Mutating a nanobody against a Thermotogota ribosomal protein domain

The target was the ribosomal protein eL8/eL30/eS12/Gadd45 domain-containing protein from a Thermotogota bacterium.

Target sequence: MKMCGKTERFLGLLGLAKRAGKVVWGKDRLKKAIRSRRLRLLLLSSDIGETVERDLIYKAGRRKIYCVRLCGVTKEDLGQALGSPGGISAVGITDRKLAEKIMNVLPRGDEIGA

Starting nanobody, numbered sequentially rather than by an antibody scheme: QVKLEESGGGSVQAGGSLRLSCAASGHDFIFPEIGWFRQVPGKEREGVARIITGSTNTWYADSVRDRFTISQDNAKNTVYLQMNSLKLEDTAIYYCTLSYGVYGWGSEDYYVWGQGTQVTVSS

Folding the sequences together gives this model.
Amino acid sequence: MKMCGKTERFLGLLGLAKRAGKVVWGKDRLKKAIRSRRLRLLLLSSDIGETVERDLIYKAGRRKIYCVRLCGVTKEDLGQALGSPGGISAVGITDRKLAEKIMNVLPRGDEIGA
Amino acid sequence: QVKLEESGGGSVQAGGSLRLSCAASGHDFIFPEIGWFRQVPGKEREGVARIITGSTNTWYADSVRDRFTISQDNAKNTVYLQMNSLKLEDTAIYYCTLSYGVYGWGSEDYYVWGQGTQVTVSS
Repeated sequence: MKMCGKTERFLGLLGLAKRAGKVVWGKDRLKKAIRSRRLRLLLLSSDIGETVERDLIYKAGRRKIYCVRLCGVTKEDLGQALGSPGGISAVGITDRKLAEKIMNVLPRGDEIGA
Repeated sequence: QVKLEESGGGSVQAGGSLRLSCAASGHDFIFPEIGWFRQVPGKEREGVARIITGSTNTWYADSVRDRFTISQDNAKNTVYLQMNSLKLEDTAIYYCTLSYGVYGWGSEDYYVWGQGTQVTVSS
């Protein structure tokens, strides 16, 4: 049973997306990108705060952007992968092809059945 | 408005096979997550299988793993559930669902539900 597999590959692809200029983070920049429908994928850290999480899920849902909380990938992990020492609670991917590759290795929990 | 149309249900003897289809329309999600829940009358719904369409990311309940296969045909916006080696306990109403990603599989606020298709397995 693979609960959070592929975290290493996921972080590698995220770094590639950042180097290609296809990543957005920061509360205001994310909200703007959601509103303008520039995001193809919205990823939330496993330890994102409840209020921020609820707000982003709602906004992403209104724009039909796939939004998921990552399994086992913390704010610190995302910050390190993206070169932001303060940690990153949410990150958006703006390129469809990179989003597709990331979705193939997405570290999600085994949560079906509830 | 998002619309789900299910088909492929019916009656089959134990050990037999059925293939369910779920056609989704009226959405523009880049990665719709489509799957099935099933429900025996009087019991709670349970997840069966799902796929993040446009990817290879799938999940199966333990009770159906290795017997059921979920697959997709993006050209038709259709997801299939191939059900092999059917057992009496697979008898249920099968509901197709669509979401745009979320936490947990009981978070129905973000799911669109089909009308359901009956699957009956007899000995």

Every structure and binding outcome described here was predicted by computation, and none was measured in an experiment.

1. After S55T in CDR2, the binder was predicted to hold the target more tightly than the starting design did. Serine had rested against target M103, whereas threonine, larger by a methyl group, only brushed target M103 and N104. Binder Y103 also lost its contact with target R69, so the contacts did not explain the gain. This mutant became the working design.

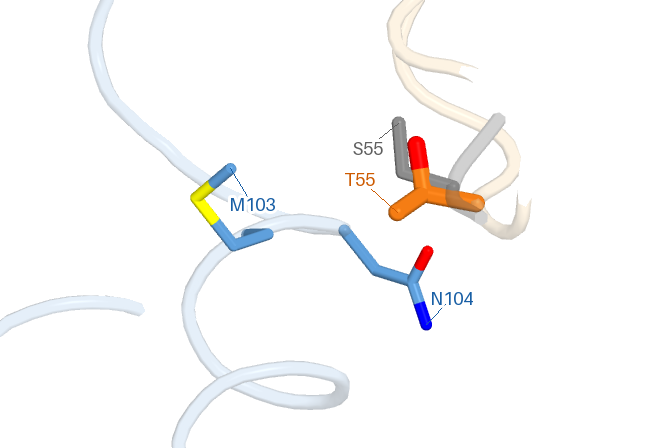
S55T beside target M103 and N104, with the old side chain gray, the new one orange and target residues blue. These views use one predicted model apiece and draw its polar contacts as dashes; only those that persist from model to model count as bonds in the text.

2. Where E33Y in CDR1 and G101L in CDR3 were made together, predicted affinity fell steeply. Binder E33 had formed a hydrogen bond with target Y66 and a salt bridge with target R108, while binder G101 had lightly touched target Y66 and C67. The mutant could not be placed reliably on the target. Lost charge, added bulk or both might have been responsible, and neither mutation was kept.

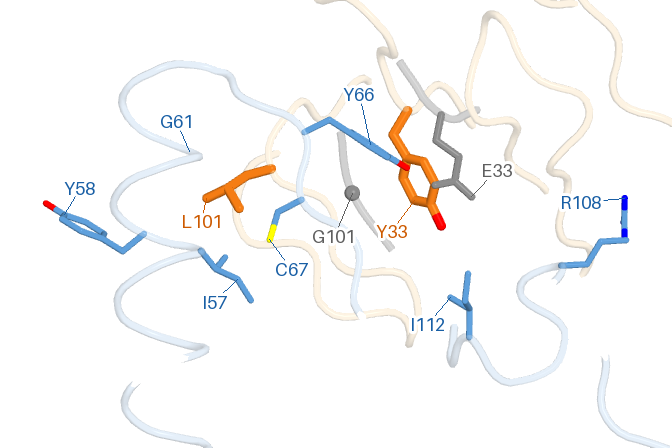
E33Y and G101L, with target residues including Y66, C67 and R108.

3. The E33M mutant showed poorer predicted binding than the working design and was set aside. Its position on the target was uncertain. Methionine has roughly the reach of glutamate but lacks the carboxylate, so it probably could not replace the polar bonds to target Y66 and R108.

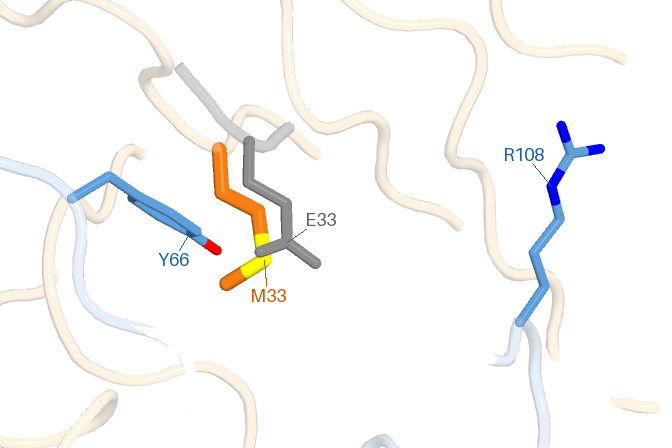
E33M beside target Y66 and R108.

4. Introducing W59R in CDR2 and Y111H in CDR3 lowered the computed affinity. Binder W59 had lain against target I112, but arginine only grazed target R108, D110 and I112. Binder position 111 made no consistent contact in either form. The pose shifted: binder I52 and N57 lost their contacts with target R108, and binder R50 came close to that like charge. Trading an aromatic surface for a positive charge was a plausible cause, although the mutations were not separated. Both were dropped.

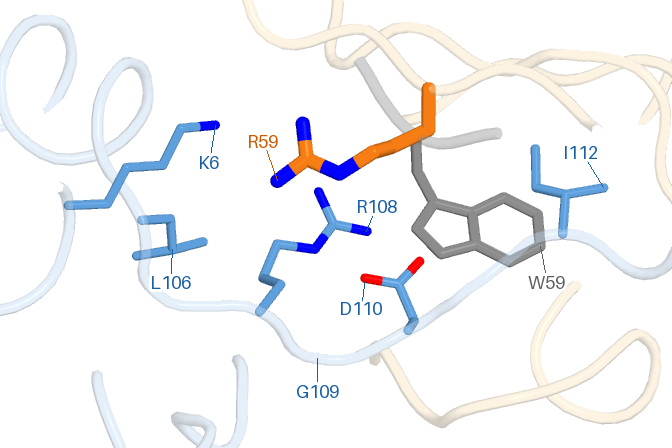
W59R, with target residues including R108, D110 and I112.

5. As for G101K, the binder was predicted to grip the target much more loosely, and the mutation was rejected. No dependable pose emerged. Glycine has no side chain and had sat right next to target Y66 and C67, which suggested that there was little room for a long, charged lysine.

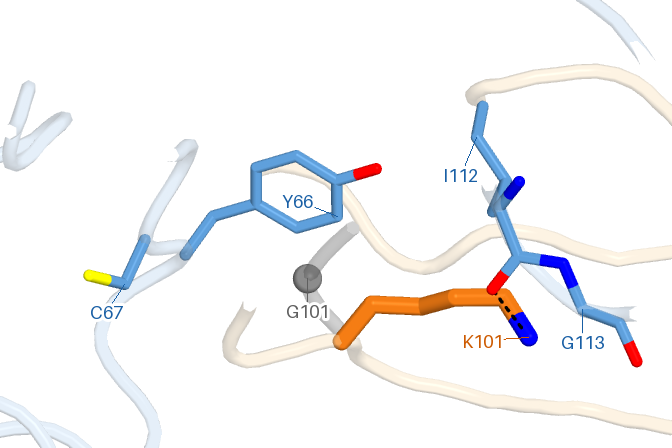
G101K with target Y66, C67, I112 and G113.

6. After N57W in CDR2, the modelled hold on the target was looser than that of the working design. Binder N57 had made hydrogen bonds to the backbone of target M103 and to target R108. The mutant's pose was unresolved, but a bulky indole was unlikely to mimic a small amide that can both donate and accept hydrogen bonds. Asparagine stayed.

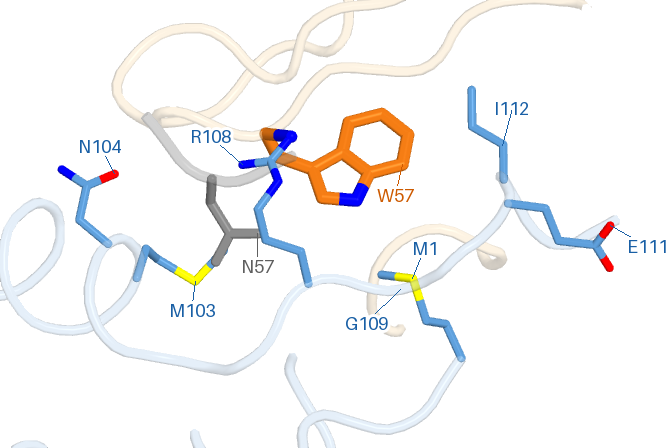
N57W, with target residues including M103, N104 and R108.

7. Where N57R was made, the binder's predicted affinity dropped sharply, again without a trustworthy pose. Arginine is polar, but it is longer than asparagine and would bring a positive charge near target R108. Both replacements probably gave up the amide's bonds, and repulsion may have added to the cost here. The working design was unchanged.

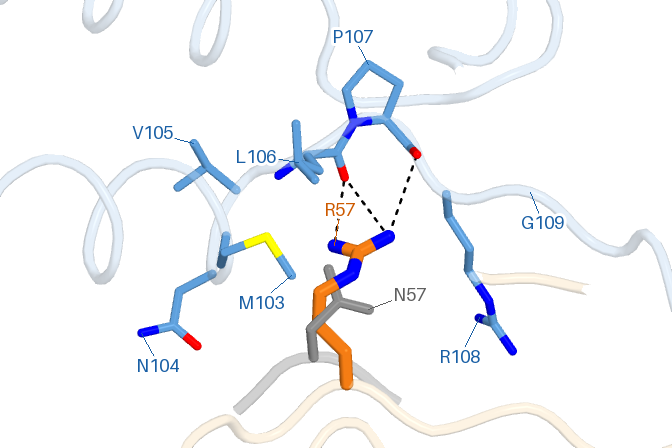
N57R beside the target stretch from M103 to G109.

8. The I30L mutant, altered in CDR1, showed weaker computed binding and was not kept. Isoleucine had leaned on target R40. Leucine reached both R40 and R96 of the target, and binder Y103 regained its contact with target R69. These contacts did not account for the loss, a reminder that touching more residues need not improve a design.

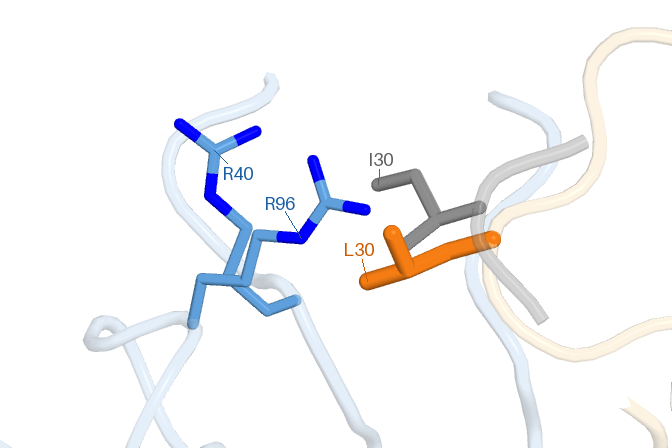
I30L with target R40 and R96.

9. Introducing E33Q reduced the binder's predicted affinity and left its placement uncertain. Glutamine keeps the shape of glutamate and can still form hydrogen bonds, but it cannot form a salt bridge. Together with E33M, this pointed to the value of a negative charge facing target R108. Glutamate was retained.

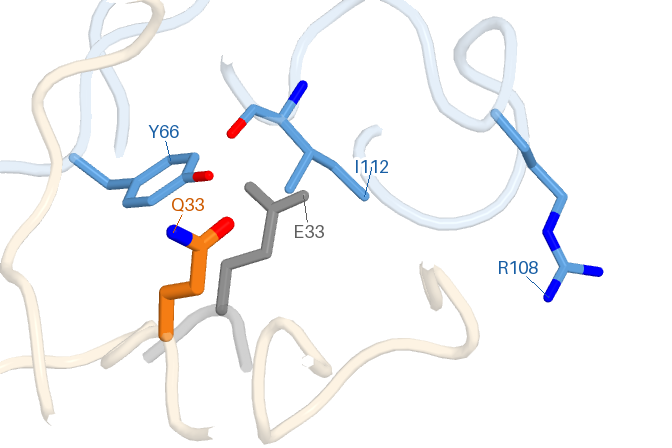
E33Q with target Y66, R108 and I112.

10. With G104F in CDR3, the binder was expected to bind about as well as the working design. Glycine had skimmed target E111 and A114, whereas phenylalanine settled against target I57, on a helix. The ring had found a hydrophobic partner, but with no net benefit, so it was not carried forward.

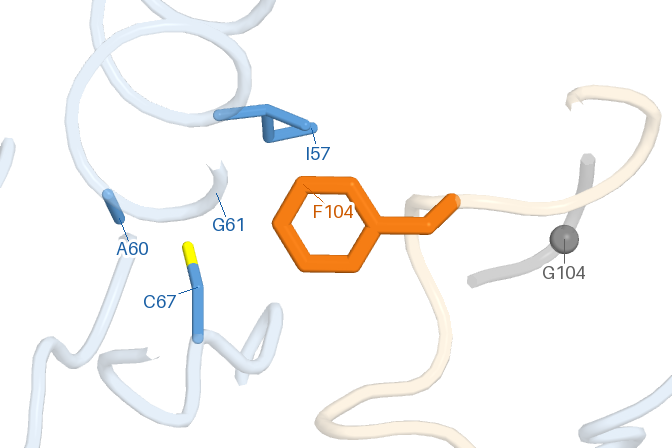
G104F with target I57, A60, G61 and C67, the old binder laid onto the new pose.

11. After F29N in CDR1 and V102Y in CDR3, the binder was predicted to hold on more tightly than the working design. Binder F29 had rested on target K64, and asparagine instead formed a hydrogen bond to that residue's backbone. Binder V102 had only brushed target C67. Tyrosine lay against target I57, G61 and C67, hydrogen-bonded to the backbone of G61 and paired backbone to backbone with C67. Elsewhere, binder I52 and N57 lost contact with target R108, binder R50 approached that arginine, and binder Y100 left target G61. This comparison alone could credit neither mutation, and both joined S55T in the working design.

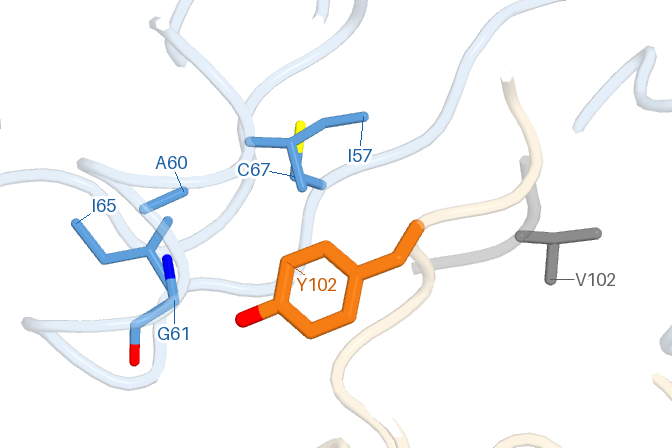
V102Y with target residues including I57, G61 and C67, the old binder laid onto the new pose.

12. Where G101L was made on its own, computed affinity plunged, and no reliable pose was found. Leucine had earlier been paired with E33Y, and here it was enough by itself to cause a large loss. Because charged and hydrophobic side chains fared alike, crowding beside target Y66 and C67, or a need for glycine's backbone freedom, seemed likely. Glycine stayed.

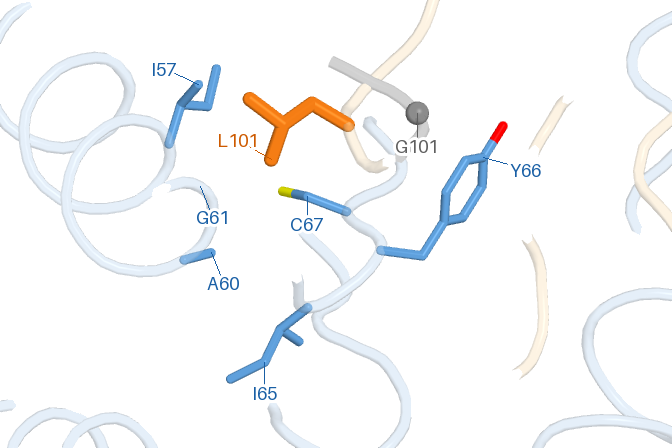
G101L, with target residues including I65, Y66 and C67.

13. The Y102V mutant showed essentially unchanged predicted binding. Restoring valine removed this position's contacts with target I57, G61 and C67, and the valine lay against target R108 instead. Since F29N was still present, the reversion suggested that it had supplied much of the earlier gain, despite the tyrosine's extensive contacts. The working design kept Y102.

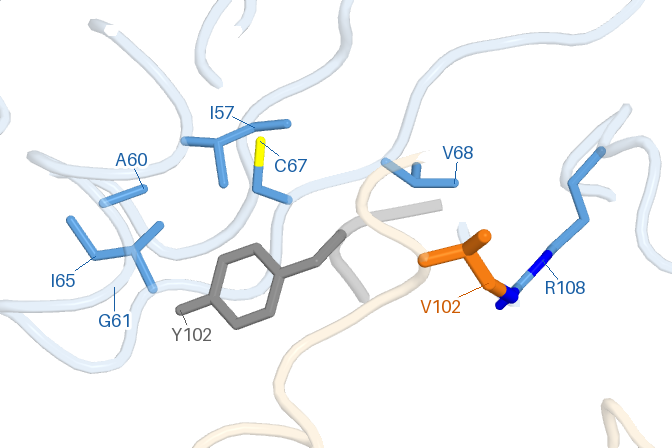
Y102V, with target residues including I57, G61, C67 and R108.

14. Introducing D28I into CDR1 raised the predicted affinity. In the starting design, binder D28 had formed salt bridges with target R37 and K64, but by this stage it only grazed K64. Isoleucine made no lasting target contact. However, binder H27 gained a backbone hydrogen bond to target K64, and binder N29 now nestled against the same lysine. The benefit may therefore have been indirect, arising from how the loop sat. D28I entered the working design.

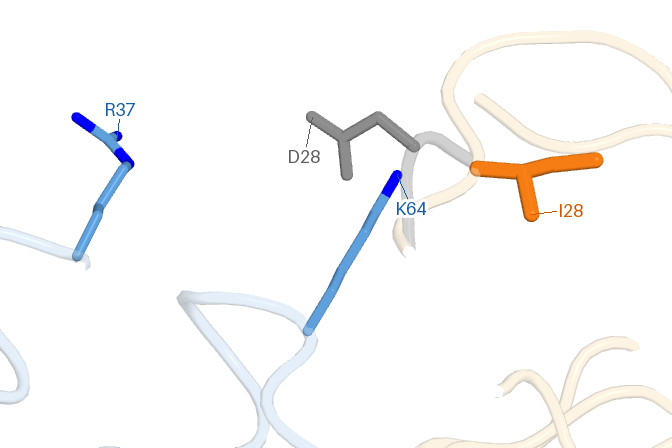
D28I with target R37 and K64.

15. In the case of G101V, modelled binding was far looser, and the mutant was discarded. It could not be positioned with confidence. Valine is smaller than leucine or lysine, but it branches close to the backbone, so the result again fitted a tight space or a glycine-dependent conformation beside target Y66 and C67.

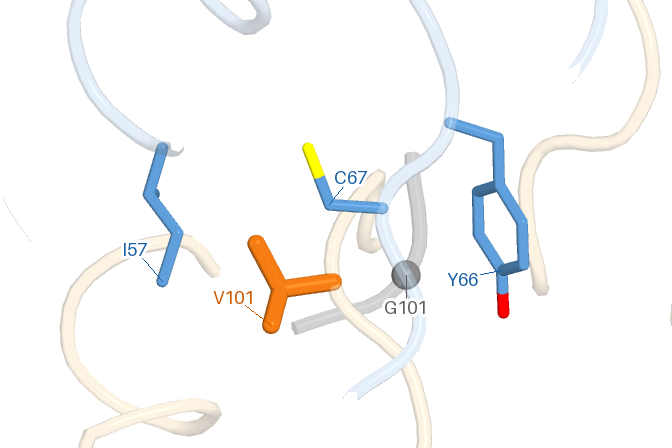
G101V with target I57, Y66 and C67.

16. After G104A, the binder was predicted to hold the target far more loosely than the working design, and its pose was uncertain. Glycine had made only a glancing contact with target A114, which did not explain so large a loss. Simple crowding was also doubtful, because phenylalanine had been tolerated here, though in an earlier working design. Alanine was not adopted.

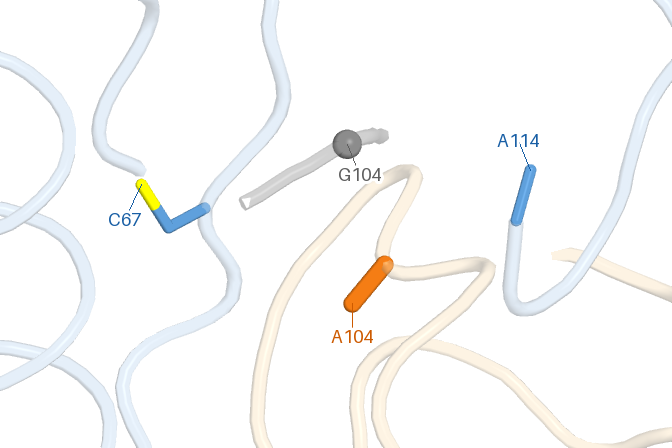
G104A with target C67 and A114, the mutant laid onto the earlier design's pose.

17. Where E33D and W59Y were combined, predicted affinity fell a long way. Aspartate still touched target Y66, but it lost the hydrogen bond to it and the salt bridge to target R108, and it sat near the negatively charged target E111. Binder W59 had covered target D110, E111 and I112 and hydrogen-bonded to the backbone of D110. Tyrosine instead touched target R108 and D110, with a hydrogen bond to R108. Binder F37 also lost contact with target I112. Both substitutions were chemically conservative, yet either smaller side chain may have lacked the necessary reach. Neither was kept.

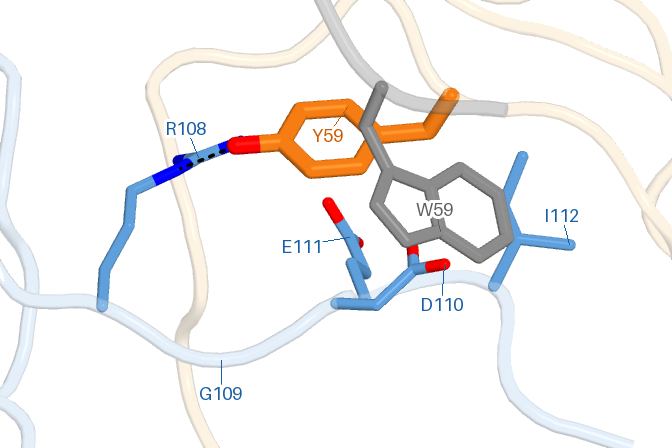
W59Y beside the target stretch from R108 to I112.

18. The mutant carrying G101Y and Y110G, both in CDR3, showed much poorer predicted binding and gave no dependable pose. Binder Y110 had rested on target G61, and glycine removed that ring, while tyrosine at binder position 101 added bulk near target Y66 and C67. The loss matched the other replacements of G101, but the share due to Y110G was unknown. Both were rejected.

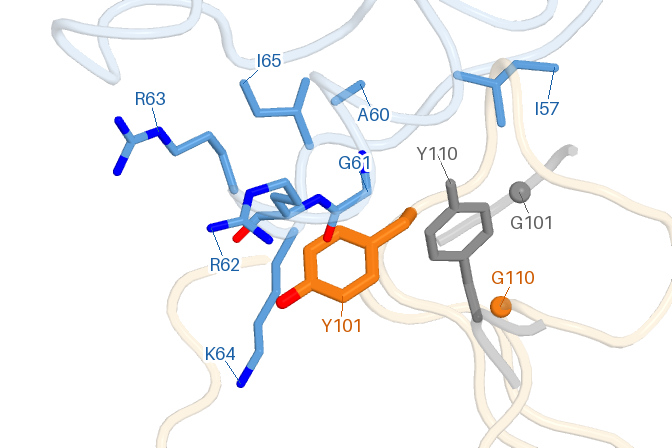
G101Y and Y110G with target residues including I57, G61 and K64, the mutant laid onto the earlier design's pose.

The best design overall carried D28I, F29N, S55T and V102Y. It was predicted to bind far better than the starting nanobody, and its interface was modelled with moderate confidence.

Final sequence: QVKLEESGGGSVQAGGSLRLSCAASGHINIFPEIGWFRQVPGKEREGVARIITGTTNTWYADSVRDRFTISQDNAKNTVYLQMNSLKLEDTAIYYCTLSYGYYGWGSEDYYVWGQGTQVTVSS

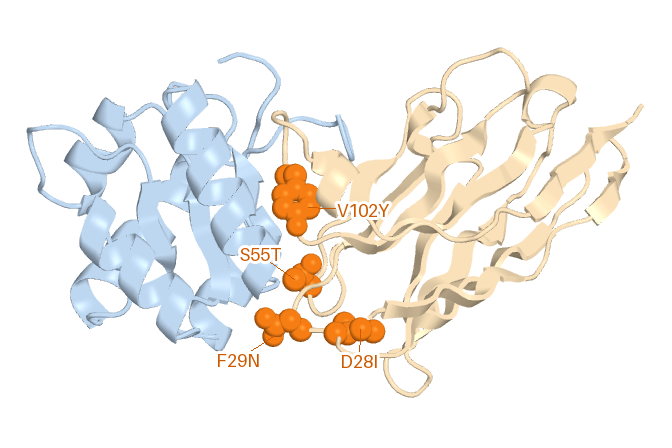
The whole final complex, with the target pale blue, the binder pale orange and the side chains that differ from the start as orange spheres.

The predictions favored a binder that met the target's Y66 and C67 strand closely. That meant glycine at binder position 101, flanked by Y100 and Y102, whose backbones bonded to target C67, although valine served about as well at 102. They also favored glutamate at binder position 33 to engage target Y66 and R108, asparagine at 57 for the backbone of target M103, and probably a broad tryptophan ring at 59 against target D110 to I112.

Near target K64, the preferred binder residues were a small hydrogen-bonding asparagine at 29 and isoleucine rather than aspartate at 28. Isoleucine outdid leucine at binder position 30, by target R40, and threonine outdid serine at 55, by target M103. Binder F31 and I52 also supplied hydrophobic contact around target M103, and binder W105 lay on the helix bearing target E50, E53 and R54, but these positions were never varied.

The predictions argued against adding a side chain at binder position 101, removing the charge at 33, placing large residues at 57 or using alanine at 104. Less certainly, since these changes came paired with others, they also argued against shortening binder E33 or replacing binder W59.